A tyrosine, one of two side by side on a β-strand, marks the site that this nanobody addresses on malonyl-(acyl-carrier protein) O-methyltransferase from Bacillota. Helices and loops surround the strand with both charged and nonpolar side chains.

Target sequence: MSTKAEQFDQLARHLFAPVYPVIARQFLEKSKISSGLCLDLGCGSGYLGLAIAELSDLKVSLVDSDPEMLAIARRNINDCQLQNRASILLADVHQIPLASGSVQLVVSRGSVFFWQDLPRAFREIYRVLAPGGMAFIGGGFGTSELKKQIDEEMRQRHPNWSEHLRENIGAAAPEKYRTVMAEAGIADYYIDHSPIGMWIVFEKNSAEAGSQKNI

Starting nanobody: EVQLVESGGGLVQPGGSLRLSCAASGFSFRIYAMSWVRQAPGKGLEWVATIGPFGSTTYYVDSVKGRFTISRDNAKKSLYLQMNSLRAEDTAVYYCARDKIFNPNSPGVDFIDHRGQGTLVTVSS

This is the structural model for those sequences.
């Protein structure tokens, strides 16, 4: 029997694979961030973070709390010949083991729906962001064409697929995350919600970083 | 402090044109959807147009489509509304507004968290 991590990787590799370079390109274009450190939080098999590394000069840390997922992510780093551009990091999103202000870009696809303490997680992401750094947190399919293809396959594989999408990124989700961002104390954010996904987008501006005082 | 300062209003004849500007400060302008909303004398706020974050997608109320163009310059932290073929019913105070959430299937004023003091546009013979 394949492990849960291997089953996840099979699905990512065979069905979701076209999504990762599309949304990576979208994030890089929107942020204008092309160098420094990027985190892929809840990276799973690591394909989003690896796509970012391939499309930019960023070094990428593939972050997950599951050691079995990170073993797969490390294999995928090697298969893509990205050992000098990407690394794995075993970590909990609620306590990221990186210095404040050290990360230029944070991305996370499909992980936020499992985080237990959302305000704490978002505060940690904000803490590690460098001045001018951005985060894209949520779930999305890149294009309506890709979403249609994935929906058709996933409904056959998993009869609850449509219900899970509605629960995670449906009409009620923006208000949930507006409340979370208020509780996290993050003032500069935007919730990009459309038929093809939902992204909580936020930035740490240089004025805010300067006003925090050197502690 | 979030600040939005509108300019460019005035008196114009029907069929004329005006360009409104909005100077933004005190927040990460480029990541927000930005809107123009208006209030005619004795009326409530009406949504006019929205431009998405990063400048790529625009939305308009049906009554202004083809006549008004919303744009933004993220480097200058500025929002614009080019108004052509103006009509008497376009007379209103126009407000620049910041949105934290925009739903293109139900556009409106529900998610506006800040607006400026407004600029008056009068369309009259």

Every structure and every verdict on binding here is predicted, not measured. Residues are numbered sequentially along each chain, without an antibody numbering scheme.

The nanobody's binding loops are CDR1, CDR2 and CDR3. Initially, CDR1 lies near target Asp188 and Tyr189, CDR2 near Tyr190 and Met134, and CDR3 along Ile191. Each candidate mutates the parent sequence, meaning the best nanobody so far, and replaces it only by ranking better.

## Candidate 1

What happens when I31Q+Y32R puts polar side chains into CDR1?

Result: The candidate ranks far worse. In the parent sequence, binder Ile31 and Tyr32 rest against target Asp188 and Tyr189, and Tyr32 hydrogen-bonds to Asp188 and the nearby backbone. The variant cannot be placed reliably, so its contacts and each mutation's share of the loss are unknown.

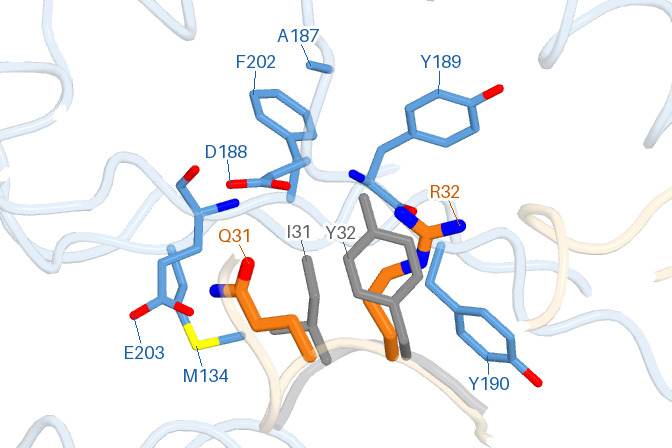
I31Q+Y32R is overlaid on the parent's pose near target Asp188 and Tyr189, with old side chains gray, new ones orange and target residues blue. Dashes in these pictures mark polar contacts in a single prediction; the text goes by what most predictions agree on, which may be fewer bonds.

## Candidate 2

How does P53Y+K100Y, adding rings to CDR2 and CDR3, fare?

Result: The calculation strongly disfavors it. Beforehand, binder Pro53 touches target Tyr190, while binder Lys100 lies against Tyr189 and bonds to the backbone of Ala187 and Ile191. No dependable pose emerges afterward, and either ring could be responsible.

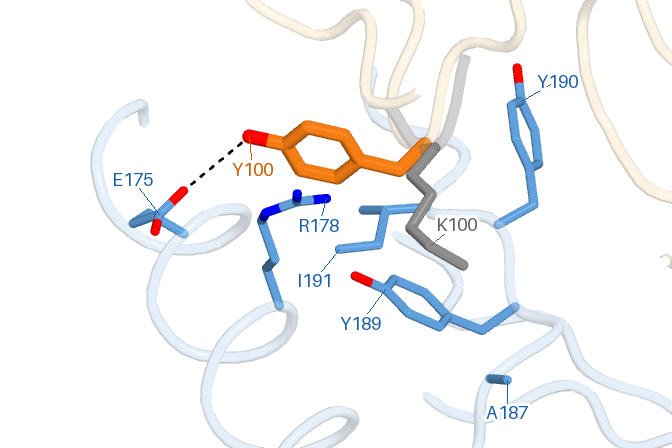
K100Y is shown near target Arg178, Ala187 and Tyr189.

## Candidate 3

What does K100R, exchanging one positive charge for another in CDR3, do?

Result: It ranks better and becomes the parent sequence. Binder Arg100 keeps the lysine's contacts and adds hydrogen bonds to the backbone and side chain of target Tyr189. Its branched guanidinium group offers more ways to donate hydrogen bonds, which probably outweighs binder Ile101 losing touch with target Arg178.

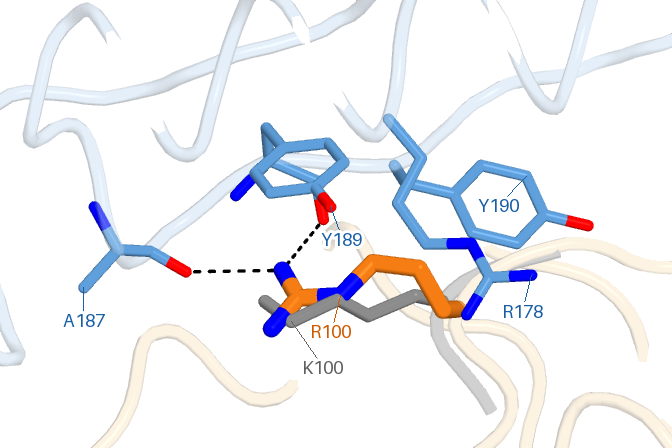
K100R is shown beside target Arg178, Ala187 and Tyr189.

## Candidate 4

How does the calculation judge S56G in CDR2?

Result: The mutation is favored and carried forward. Neither serine nor glycine makes lasting contact here. Elsewhere, binder Phe54 gains packing against target Phe136 and Val201, and the backbone of binder Phe102 bonds to target Tyr190. Glycine's flexibility may let CDR2 settle more snugly.

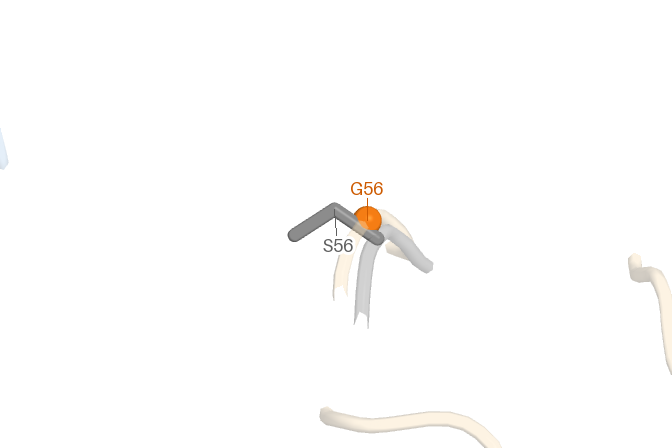
S56G is shown with no target residue close enough to draw.

## Candidate 5

Where does D99V+F111Y, at opposite ends of CDR3, rank?

Result: It ranks better, and both mutations are kept. Binder Val99 only grazes target Tyr190, as the aspartate does, and Tyr111 newly brushes target Glu175. Binder Ile101 regains target Arg178, while binder Phe102 trades its hydrogen bond to Tyr190 for packing on it and a backbone pairing with Ile191. The benefit may come from loop shape, though neither mutation is tested alone.

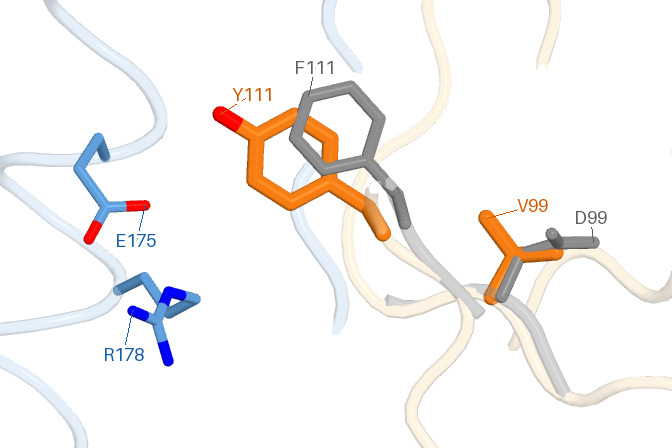
D99V+F111Y is shown with target Glu175 and Arg178.

## Candidate 6

What follows when P53W+F54V moves CDR2's aromatic bulk one position earlier?

Result: The ranking is essentially unchanged, and the parent sequence stays. Binder Trp53 keeps target Tyr190 and reaches Lys30 and Phe136. Binder Val54 retains target Lys30 but gives up Met134, Phe136 and Val201. The gains and losses plausibly cancel.

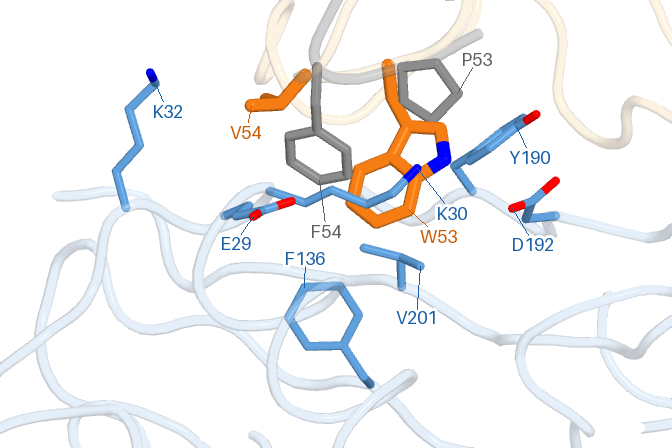
P53W+F54V is shown among target Lys30, Phe136, Tyr190 and Val201.

## Candidate 7

What is the effect of P53Q+N105Y, spanning CDR2 and CDR3?

Result: The pair is expected to reduce affinity. Binder position 53 still meets target Tyr190, and position 105 still meets Pro195. Binder Phe54 loses target Val201, which may contribute, but the contacts do not single out either mutation.

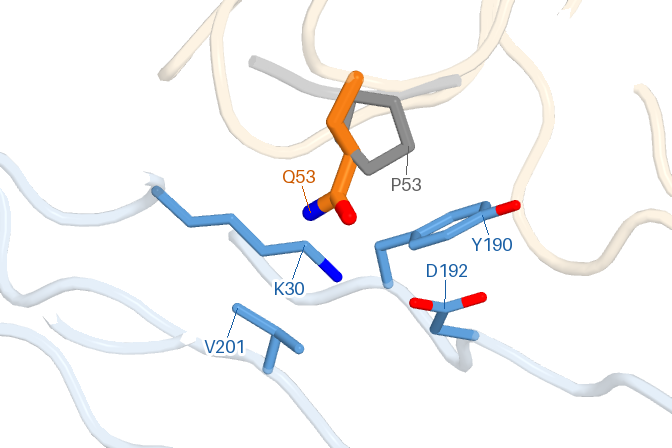
P53Q is shown near target Lys30, Tyr190 and Val201.

## Candidate 8

How does Y32L, replacing a CDR1 ring with an aliphatic side chain, compare?

Result: It ranks worse. Binder Tyr32 hydrogen-bonds to target Asp188 and the backbone of Ala187 and Tyr189, whereas leucine, lacking a hydroxyl, merely skims Tyr189 and Tyr190. Binder Phe54, Arg100 and Asn103 also shed contacts, although Ile31 gains target Phe202. Hydrophobicity alone seems insufficient here.

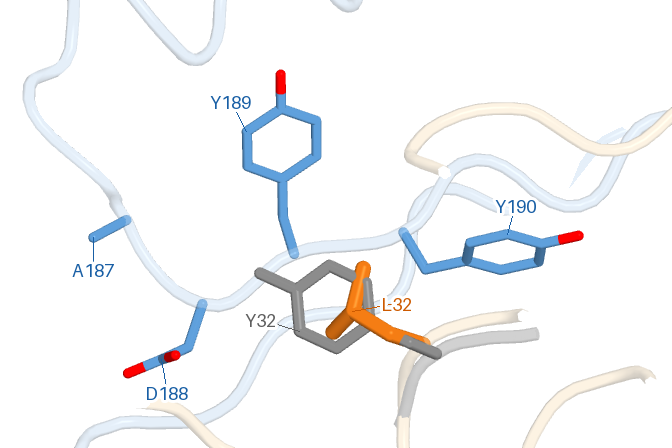
Y32L is shown against target Ala187, Asp188, Tyr189 and Tyr190.

## Candidate 9

What does R100N, a shorter and neutral choice in CDR3, bring?

Result: The calculation disfavors it. Binder Asn100 still bonds to and rests against target Tyr189, and still pairs with Ile191. It lacks arginine's packing against target Arg178 and its bonds to the backbone of Ala187 and Tyr189, suggesting that reach matters.

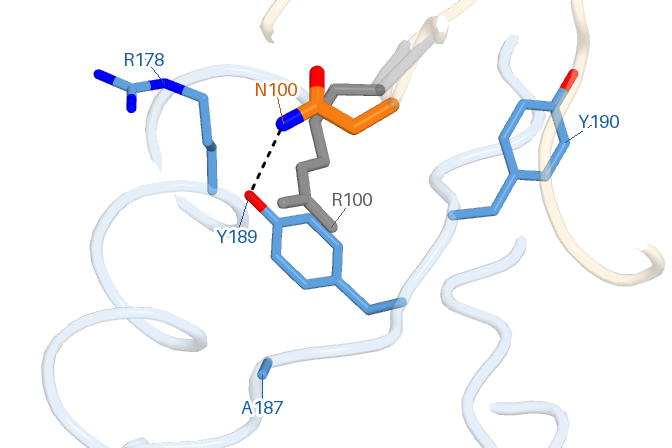
R100N is shown with target Arg178, Ala187 and Tyr189.

## Candidate 10

How does the ranking respond to P53G+T57N in CDR2?

Result: The pair is expected to enhance affinity and joins the parent sequence. Binder Gly53 gives up proline's contact with target Tyr190, position 57 remains without a steady partner, and binder Ile31 leaves target Asp188 and Glu203. These contacts do not explain the improvement.

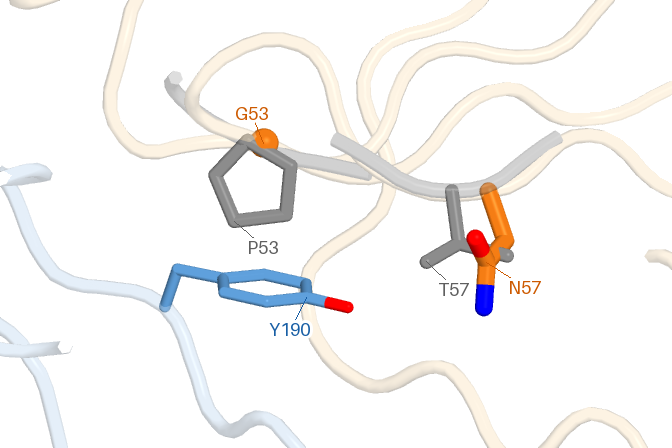
P53G+T57N is shown with target Tyr190.

## Candidate 11

What comes of R100S+N105D, which makes CDR3 more negative?

Result: The candidate ranks far worse. Of arginine's contacts, binder Ser100 keeps only the backbone pairing with target Ile191, while Asp105 stays against target Pro195. Binder Tyr32 loses its bond to target Asp188, and binder Phe102 loses Tyr190 and His193. Shortening position 100 is a likely cause, consistent with R100N, but the added aspartate may contribute.

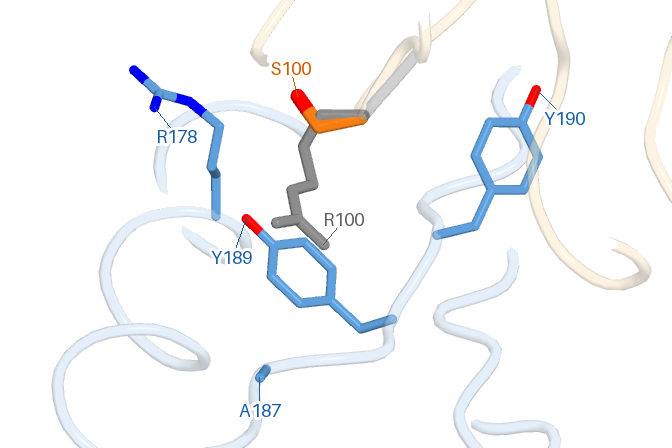
R100S is shown near target Arg178, Ala187 and Tyr189.

## Candidate 12

Where does R30Y+Y32L in CDR1 leave the design?

Result: It is strongly disfavored by the calculation. Binder Arg30's salt bridge to target Glu203 and bond to the Ser31 backbone disappear. Tyrosine instead touches target Met134 and bonds to the backbone of target Lys30. Binder Leu32 again makes only glancing contact, and CDR3 loses hydrogen bonds to target Tyr189 and His193. Y32L alone was tested in a different parent sequence, so the cost of R30Y is uncertain.

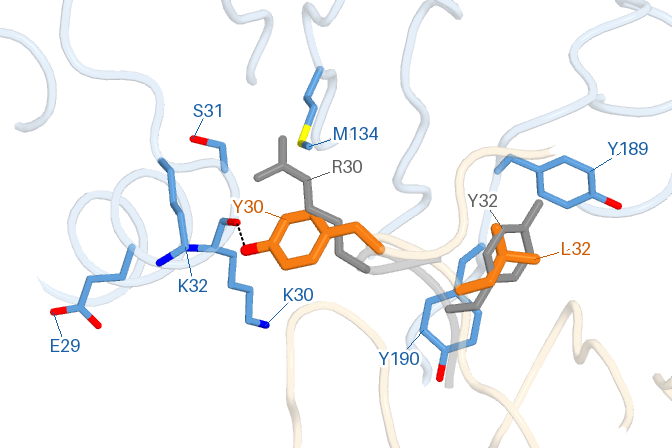
R30Y+Y32L is shown with target Lys30, Ser31, Met134 and Tyr189.

## Candidate 13

How is I101Y, an aromatic substitution in CDR3, received?

Result: It ranks worse. Binder Ile101 nestles against target Pro174, Arg178 and Ile191, and tyrosine loses Arg178. Further along the loop, binder Phe102 leaves target Tyr190, and both it and Asn103 lose their bonds to His193. Since K100R ranks better despite also separating position 101 from Arg178, this wider disturbance may matter more.

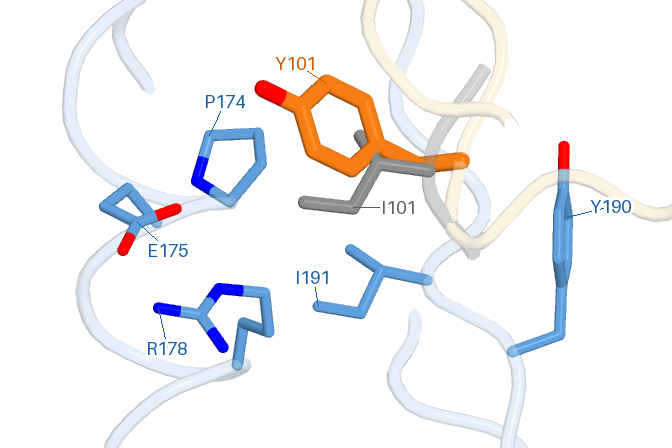
I101Y is shown beside target Pro174, Arg178 and Ile191.

## Candidate 14

What happens with S28Y, near the start of CDR1?

Result: A large reduction in affinity is expected. Binder Ser28 hydrogen-bonds to target Asp188 and Glu203, whereas the tyrosine variant yields no trustworthy pose. A small hydroxyl side chain probably fits beside these carboxylates where a ring cannot.

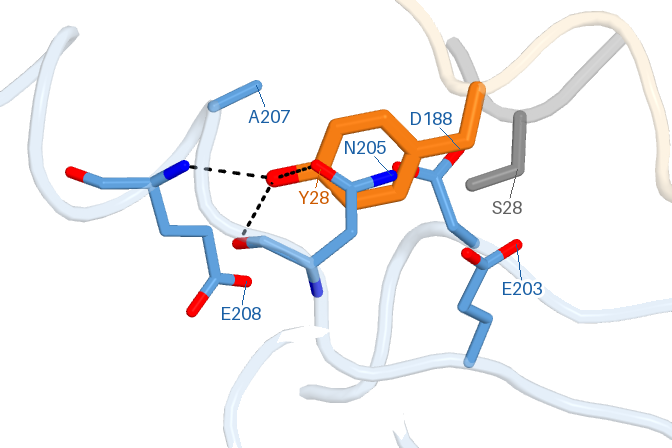
S28Y is shown near target Asp188, Glu203 and Asn205.

## Candidate 15

How does A33Q, a longer and polar option in CDR1, perform?

Result: It ranks far worse. Binder Gln33 keeps alanine's packing against target Tyr190 and even adds a hydrogen bond, but binder Phe102 and Asn103 lose their hold on target His193. The extra bulk may displace CDR3, so a local gain can cost more elsewhere.

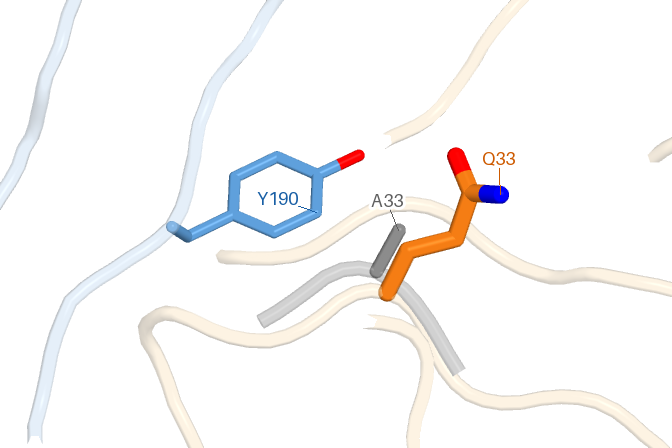
A33Q is shown beside target Tyr190.

## Candidate 16

What does R30K, which preserves the charge in CDR1, do?

Result: It ranks about level, so the parent sequence is retained. Binder Lys30 keeps the salt bridge to target Glu203 but loses the bond to the Ser31 backbone. Charge appears to be the more important feature.

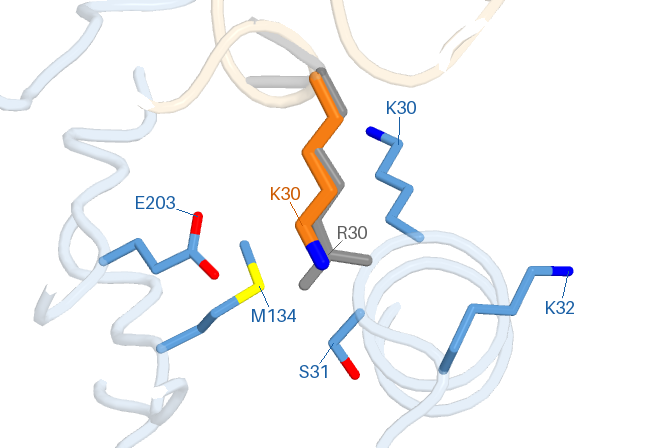
R30K is shown with target Ser31, Met134 and Glu203.

## What the predictions favor

The best design is candidate 10, which carries P53G+S56G+T57N+D99V+K100R+F111Y. It ranks far better than the start, and its interface is predicted with confidence.

Final nanobody: EVQLVESGGGLVQPGGSLRLSCAASGFSFRIYAMSWVRQAPGKGLEWVATIGGFGGNTYYVDSVKGRFTISRDNAKKSLYLQMNSLRAEDTAVYYCARVRIFNPNSPGVDYIDHRGQGTLVTVSS

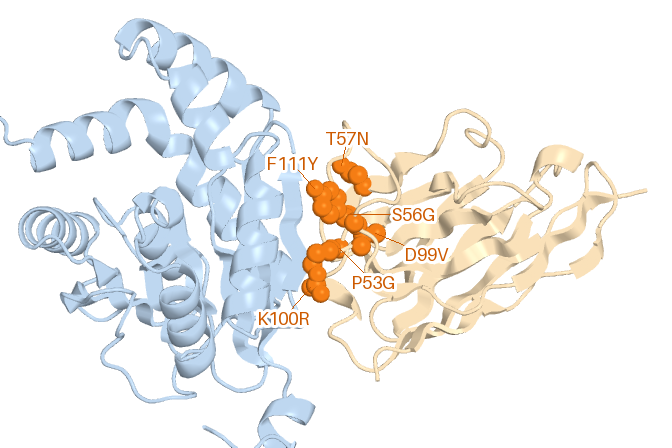
The final complex shows the target in pale blue and the binder in pale orange, with side chains that differ from the start as orange spheres.

The predictions favor a binder that follows the target from Ala187 to Pro195, bonding to its backbone and covering its tyrosines. In CDR1, that means a small hydroxyl side chain at 28, a positive charge at 30 facing target Glu203, tyrosine at 32 and compact alanine at 33.

In CDR3, they favor arginine at 100 for its reach and hydrogen bonding, and isoleucine at 101. Binder Phe102 should stay paired with the backbone of target Ile191 and His193. In CDR2, they favor glycine at 56 and retain an aromatic ring facing target Lys30 and Phe136. P53G+T57N and D99V+F111Y are supported only as pairs.

The calculations argue against adding bulk at binder positions 28, 33 or 101, shortening Arg100, or trading Tyr32 for a purely nonpolar side chain. They also suggest checking the whole interface after each mutation, since several disfavored candidates loosen CDR3's hold on target His193 from a distance.